The target was an integron-associated effector binding protein domain-containing protein from Pseudomonadota.

Target sequence: MNPELIETELLVIGLESTSRAPSVAADVHAQGEMAGRLNLPARIPNQIDPGTHLIVLWNWHPENEFQAMTAVAVSAAAVAAVEELTPECRVYRFPMCKFAVFPMSGRMPDLIEPWEEIRAWYPDGMDANTTTIRKYYDAQRTGEIWIPMDPHLEPELLSGG

Starting minibinder sequence: RRRRRRRRYKREFRRLMKQFKRLFDKYERKEDDDDDDDDDDEDKRWLFASLSILHQMIMNVLARLKDLGDGGDFDDEFRRYLRRRRRRYRRRR

Computed backbone of the complex, before any changes:
């Protein structure tokens, strides 16, 4: 299987936590609940793909803390409006990078198969500390895993705190 | 030392597998519950995303064990578990 290759930068706005392997499931769930309570999907302007959401991990390591973020992708115009967002939101920029995009279902069992294909096609994408971006299409109940082909990809904090 | 790192990663693999199995069982119960009318599609999405993240973590620990010369048995164990779950899921569908 050959993944789609996409070269792009990303601007993301959402809720971030410092997480660990034992707690990440609860942390991501809490981020989703908080986003709903704050009505963030309706309040964030200039979304590139309305009806989708992202889960982004970076600085990941199985034995260490890492960052987990529930977000939406936005255009540059949203950065200028960010001061009207709640103080809970953060804005990050992922610099231009080529991504290998592997499809996945929003339902089991297809979730499990993408990691075996990622390992076979691009084993460096399985390394610790590699940023991963999961994109979910809410209406279709499908998703994608975006694996950066730069293992050192790190986001830049633009706003928030 | 290499032996201490190996034992640490084995312990982490076991911990992650236990969590993965527990959440996988929870996810399957929510998928299969026909008479649960409070089943939130959003709640299933977060469980699915969590399973995907745990899967990634397990694969990274397996890669570390492989670098230390001991990944094969654990990789086979995890793959067998996933095949069993996939077969179970397909029979229900």

All structures and binding outcomes here were predicted by computation, and none was measured in an assay.

Round 1 tried Tyr9→Lys + Phe48→Leu on the starting binder, and predicted binding was weaker. Phe48, in the binder's second helix, had rested against the target's Met104, Ser105, Gly106, Met108, Leu111 and Tyr136, whereas leucine reached only Met108. In the first helix, Lys9 lost tyrosine's contact with target Glu63. The broad patch around position 48 probably suited an aromatic ring better, though either change could have contributed. The starting design remained the baseline.

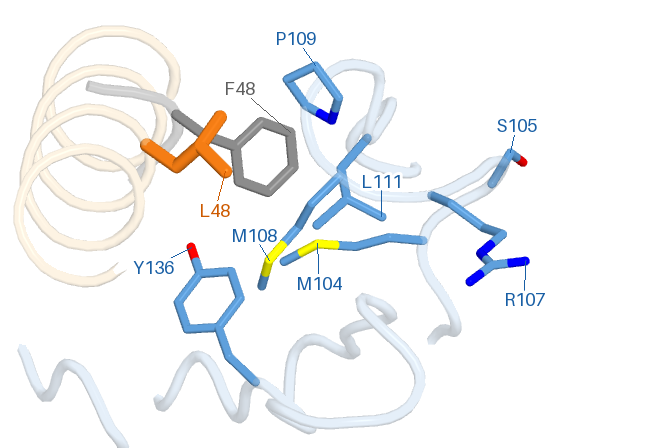
Phe48→Leu near target Met104, Met108, Leu111 and Tyr136, with the old side chain gray, the new one orange and target residues blue. Each close-up shows one of several predicted models, with close polar atoms joined by dashes; the discussion ignores those that don't recur across predictions.

Round 2, Tyr27→Leu + Phe48→Glu, was predicted to bind far worse and was dropped. Tyr27, in the first helix, had hydrogen-bonded to the backbone of target Met108. The variant could not be placed reliably on the target, so its contacts were unknown. Putting a charge against the largely nonpolar patch that Phe48 had covered was a plausible cause.

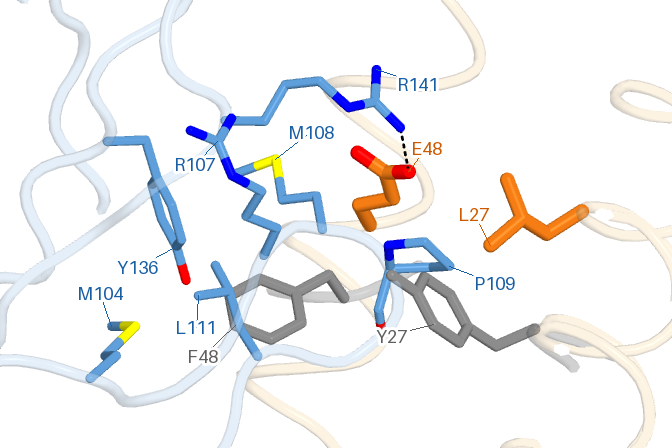
Phe48→Glu + Tyr27→Leu near target Met104, Met108, Leu111 and Tyr136.

With Tyr9→Lys + Ser52→Tyr in round 3, predicted binding was much weaker, and the baseline stayed. Again no dependable binding arrangement emerged. Ser52, in the second helix, had touched target Leu111 and hydrogen-bonded to target Arg134 through both backbone and side chain. A bulky ring may not have fitted there, although Lys9 was also present.

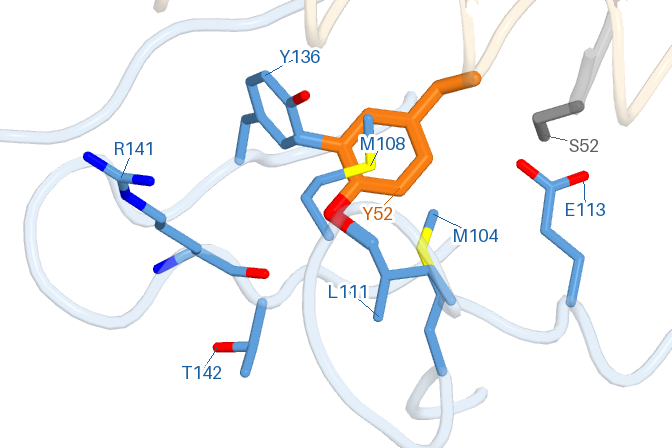
Ser52→Tyr near target Leu111, Glu113 and Tyr136.

Round 4 made Arg45→Lys + Ile53→Leu, and predicted binding was stronger. In the second helix, Lys45 kept the salt bridge to target Asp138 and added contact with target His53. The binder's Leu53 still met Val28, Leu57 and Arg134 on the target but traded Val24 for Ile55. Moving the side chain's branch point outward may have suited this mostly hydrophobic surface, but the credit could not be divided. The pair entered the baseline.

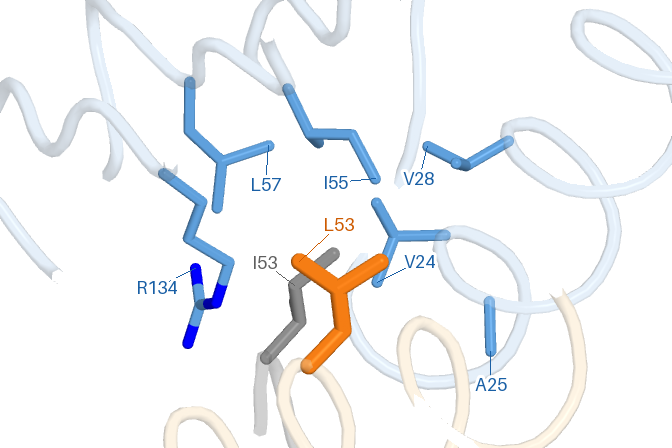
Ile53→Leu among target Val24, Val28, Ile55, Leu57 and Arg134.

Glu12→Asp + Met59→Leu, in round 5, was predicted to bind better and became the baseline. Both positions kept their partners, with Asp12 in the first helix against target Pro22 and Leu59 in the second against target Trp115. Elsewhere, binder Leu16 gained target Pro22 and binder Arg5 gained target Glu63, while other contacts disappeared. The contacts offered no clear explanation.

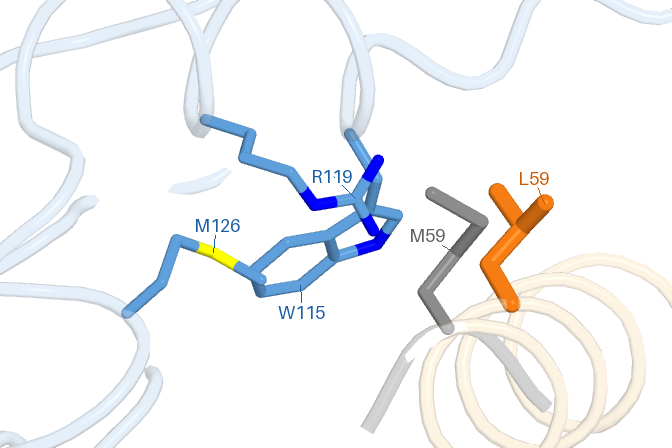
Met59→Leu beside target Trp115, Arg119 and Met126.

Round 6 tested Tyr27→Leu + Tyr89→Ala, which left predicted binding about the same and was not kept. Leu27 gave up hydrogen bonds to target Arg141 and the Gly106 backbone, and only grazed Gly106. In the third helix, Ala89 retained target Met108 but lost Pro109. Neither tyrosine seemed essential, which pointed toward Glu48 as the problem in round 2.

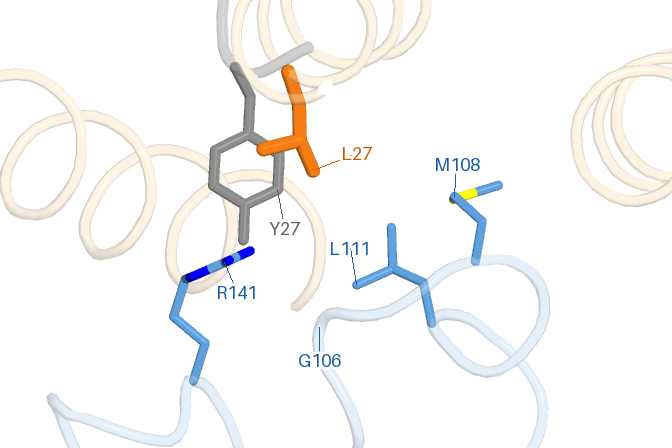
Tyr27→Leu near target Gly106, Met108, Leu111 and Arg141.

In round 7, Arg8→Tyr + Glu31→Arg made predicted binding far weaker and was discarded. Both changes lay in the first helix. Tyr8 still touched target Glu63, but Arg31 lost glutamate's contact with target Met108 and its salt bridge to target Arg141. The binder also shifted on the target. Repulsion between Arg31 and Arg141 may have contributed.

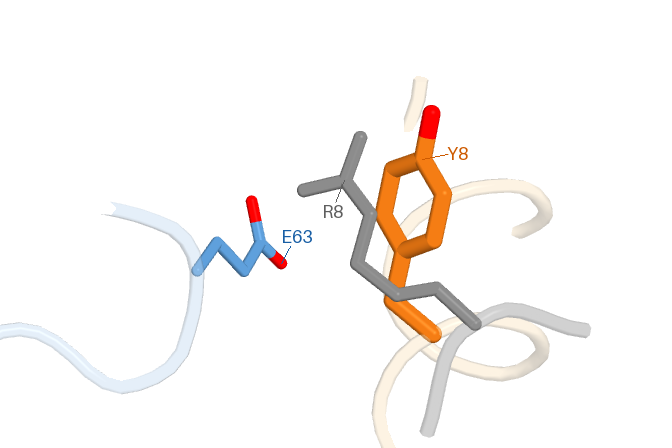
Arg8→Tyr beside target Glu63.

Round 8, Arg15→Tyr + Ser50→Thr, was predicted to bind much worse, leaving the baseline unchanged. Tyr15, in the first helix, stayed against target Pro22. In the second, Thr50 pressed on target Ala25 and His29, which serine had only brushed. The binder moved, and its Gln19 lost a hydrogen bond to the Pro22 backbone. Either threonine's extra methyl group or the new ring might have displaced it.

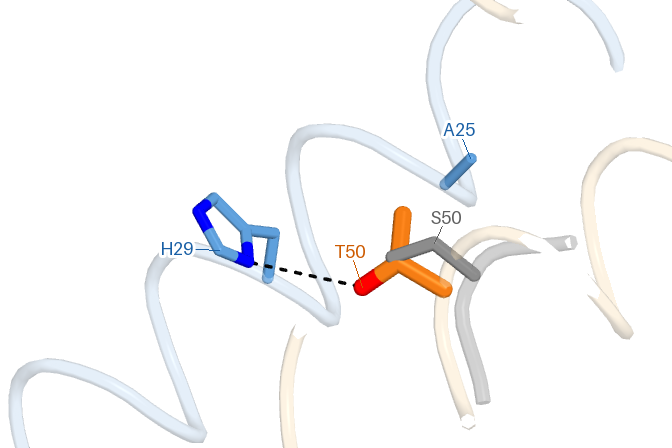
Ser50→Thr beside target Ala25 and His29.

For Lys44→Met + Gln56→Glu in round 9, predicted binding was essentially unchanged, so neither was adopted. In the second helix, Met44 kept contact with target Arg141 without lysine's like charge. Glu56 stayed against target Trp115 and turned a hydrogen bond with target Arg134 into a salt bridge. Both looked electrostatically favorable, but binder Glu31 lost its bridge to Arg141, perhaps offsetting any gain.

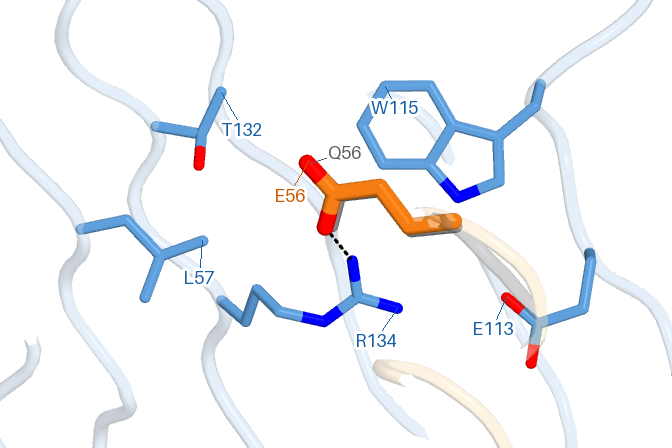
Gln56→Glu near target Trp115, Thr132 and Arg134.

Round 10 introduced Gln56→Trp + Leu59→Ile, and predicted binding was far weaker. Trp56 spread across the target's Leu57, Trp60, Glu113, Trp115 and Arg134 but lost the hydrogen bond to Arg134. Ile59 no longer held target Trp115. The wider contact apparently could not replace a compact polar group at 56, a well-placed leucine at 59, or both. The pair was dropped.

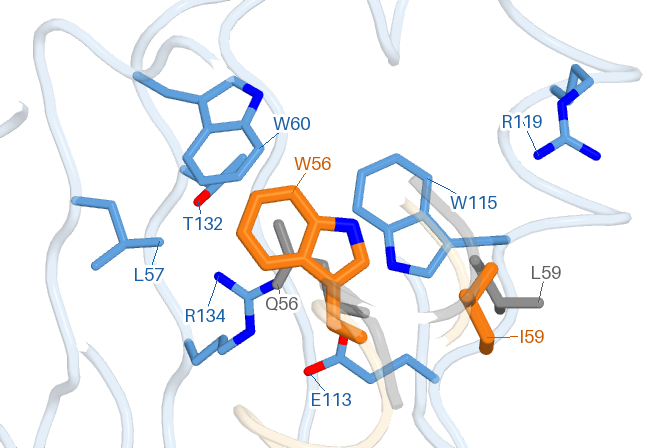
Gln56→Trp + Leu59→Ile near target Trp60, Trp115 and Arg134.

Arg86→Ser + Arg90→Leu followed in round 11, was predicted to bind far worse and was set aside. In the third helix, Ser86 lost the salt bridge to target Asp110, and Leu90 lost arginine's faint contacts with target Pro109 and Asp110. The binder shifted, and its Phe24 left target Met108 and Leu111. Removing two positive charges beside an acidic residue may have loosened this edge.

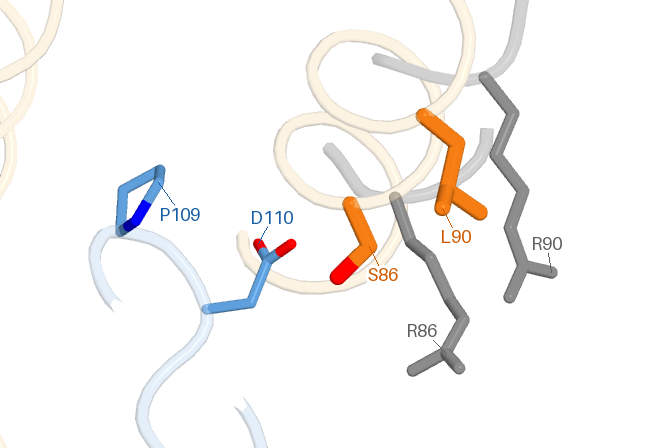
Arg86→Ser + Arg90→Leu near target Pro109 and Asp110.

Predicted binding for round 12, Lys45→Arg + Arg64→His, was weaker, and the baseline held. Arg45 touched target Asp138 but lacked lysine's salt bridge and its contact with target His53. His64, in the second helix, kept target Pro62 but lost a salt bridge to target Asp127. Shorter and mostly neutral, histidine was probably a poor substitute there, though its effect was not isolated.

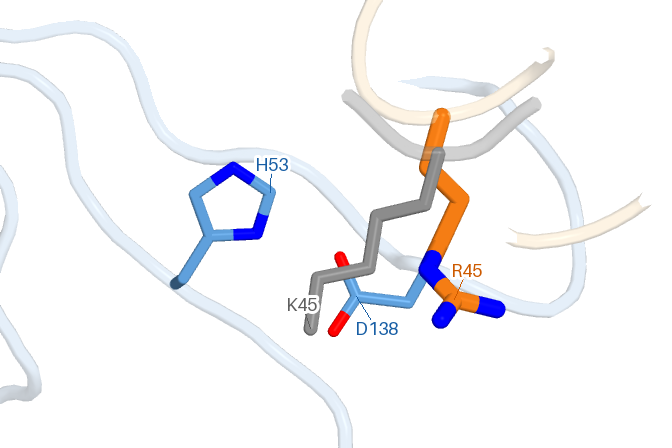
Lys45→Arg near target His53 and Asp138.

Round 13 combined Tyr27→Phe + Met57→Leu, and predicted binding was much weaker. Phe27 lacked tyrosine's hydrogen bonds and only skimmed target Gly106 and Met108. In the second helix, Leu57 kept target Val24, lost Ala21 and gained Trp60 and Phe66. Since round 6 had tolerated losing Tyr27, a branched side chain in place of flexible Met57 was the likelier cause. Neither change was kept.

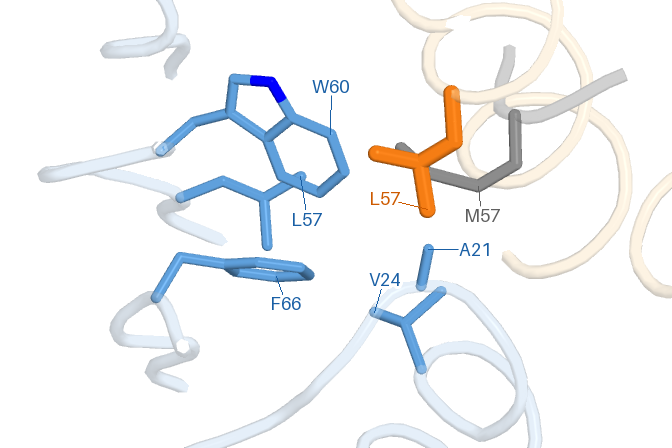
Met57→Leu among target Ala21, Val24, Trp60 and Phe66.

Lys45→Gln + Tyr89→Trp, in round 14, was predicted to bind about as well as the baseline, which stayed. Gln45 lost the salt bridge and lay only loosely against target Asp138, Gln140 and Arg141. Trp89 kept target Met108 but not Pro109. The bridge from position 45 thus seemed dispensable, casting more suspicion on His64 in round 12.

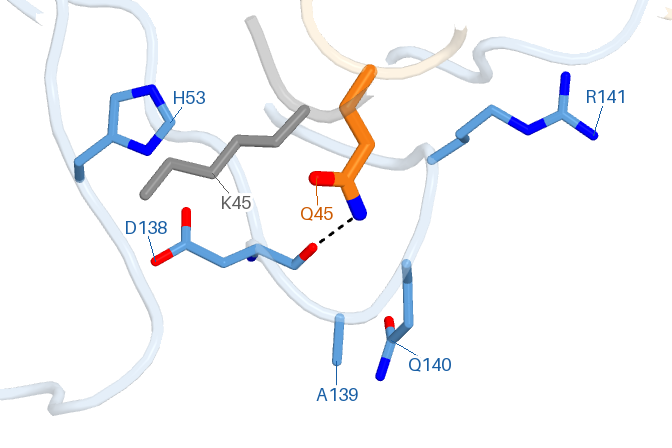
Lys45→Gln near target His53, Asp138, Gln140 and Arg141.

The round 15 variant, Leu53→Met + Ala63→Leu, was predicted to bind worse and was not carried forward. Met53 kept target Arg134 but exchanged the target's Val28 and Ile55 for Val24, Ala25 and Leu57. In the second helix, Leu63 lightly touched target Asp127 instead of Arg119. Methionine may have fitted less snugly, or the larger nonpolar group at 63 may have been unsuited to charged neighbors.

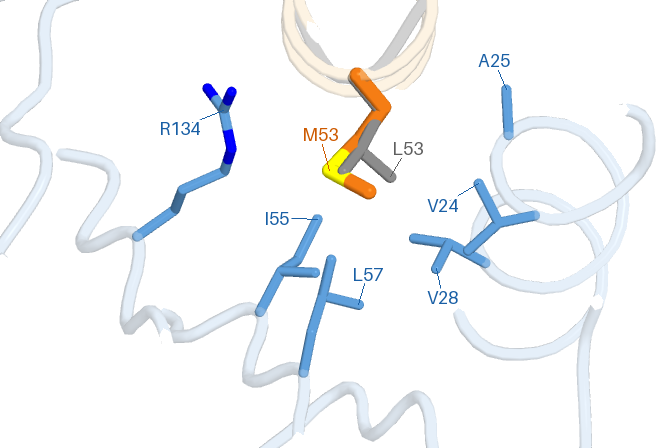
Leu53→Met among target Val24, Ala25, Val28, Ile55 and Leu57.

Round 16 tried Arg8→Met + Ala49→Ile, which gave stronger predicted binding and became the baseline. Met8 kept contact with target Glu63. Ile49, in the second helix, retained target Tyr136 and also reached target Ile55, plausibly filling hydrophobic space that alanine had left empty. The binder's Arg5 and Tyr9 gained contacts with target Pro62 as well, so the first helix may have shared in the improvement.

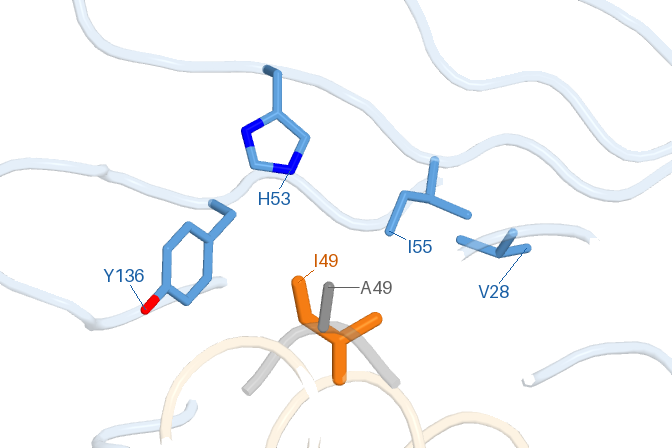
Ala49→Ile near target Val28, His53, Ile55 and Tyr136.

With Tyr27→Leu + Arg86→Lys in round 17, predicted binding hardly moved, and the baseline was retained. Leu27 kept target Leu111 but lost the hydrogen bond to the target's Gly106 backbone. Lys86 lost arginine's salt bridge, by then with target Glu116, and only grazed target Pro109. Its retained positive charge may have mattered more than any particular bridge.

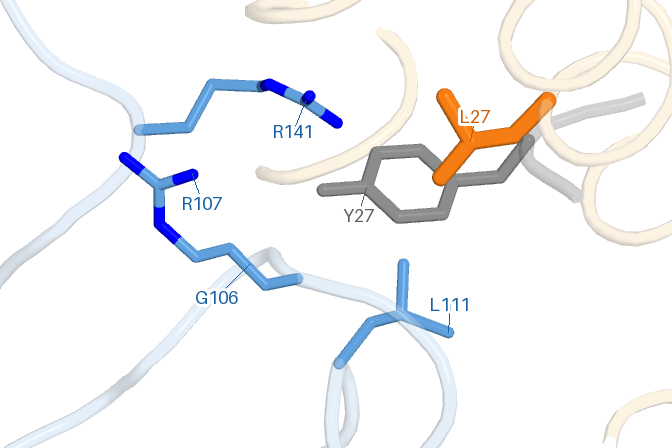
Tyr27→Leu near target Gly106, Leu111 and Arg141.

The best design came from round 16 and carried Arg8→Met + Glu12→Asp + Arg45→Lys + Ala49→Ile + Ile53→Leu + Met59→Leu. It was predicted to bind far better than the start, with a confidently modelled interface.

Final sequence: RRRRRRRMYKRDFRRLMKQFKRLFDKYERKEDDDDDDDDDDEDKKWLFISLSLLHQMILNVLARLKDLGDGGDFDDEFRRYLRRRRRRYRRRR

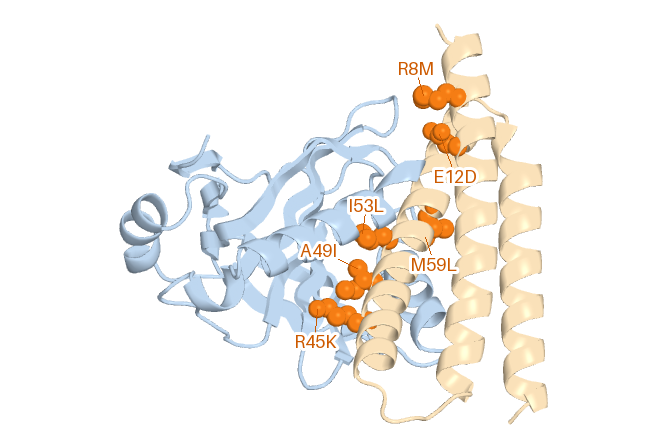
The whole final complex, with the target pale blue, the binder pale orange and side chains that differ from the start as orange spheres.

Overall, the predictions favored an interface carried by the binder's second helix, although the paired changes left each position's role an inference. Its nonpolar side chains were Trp46 against target Val28 and His29, aromatic Phe48 against target Met104, Leu111 and Tyr136, Ile49 against target Ile55, Leu53 against target Val28, flexible Met57 against target Ala21 and Val24, and Leu59 against target Trp115. Target Arg134 appeared to want compact polar partners, namely serine at binder position 52 and glutamine or glutamate at 56. At the edges, the predictions favored keeping the binder's Arg64 and positive charge around 86 and 90, while binder positions 27, 45 and 89 tolerated some substitution. They argued against a smaller or charged residue at binder position 48, large rings at 52 or 56, leucine at 57, positive charge at 31 near target Arg141, and the combination of Tyr15 with Thr50.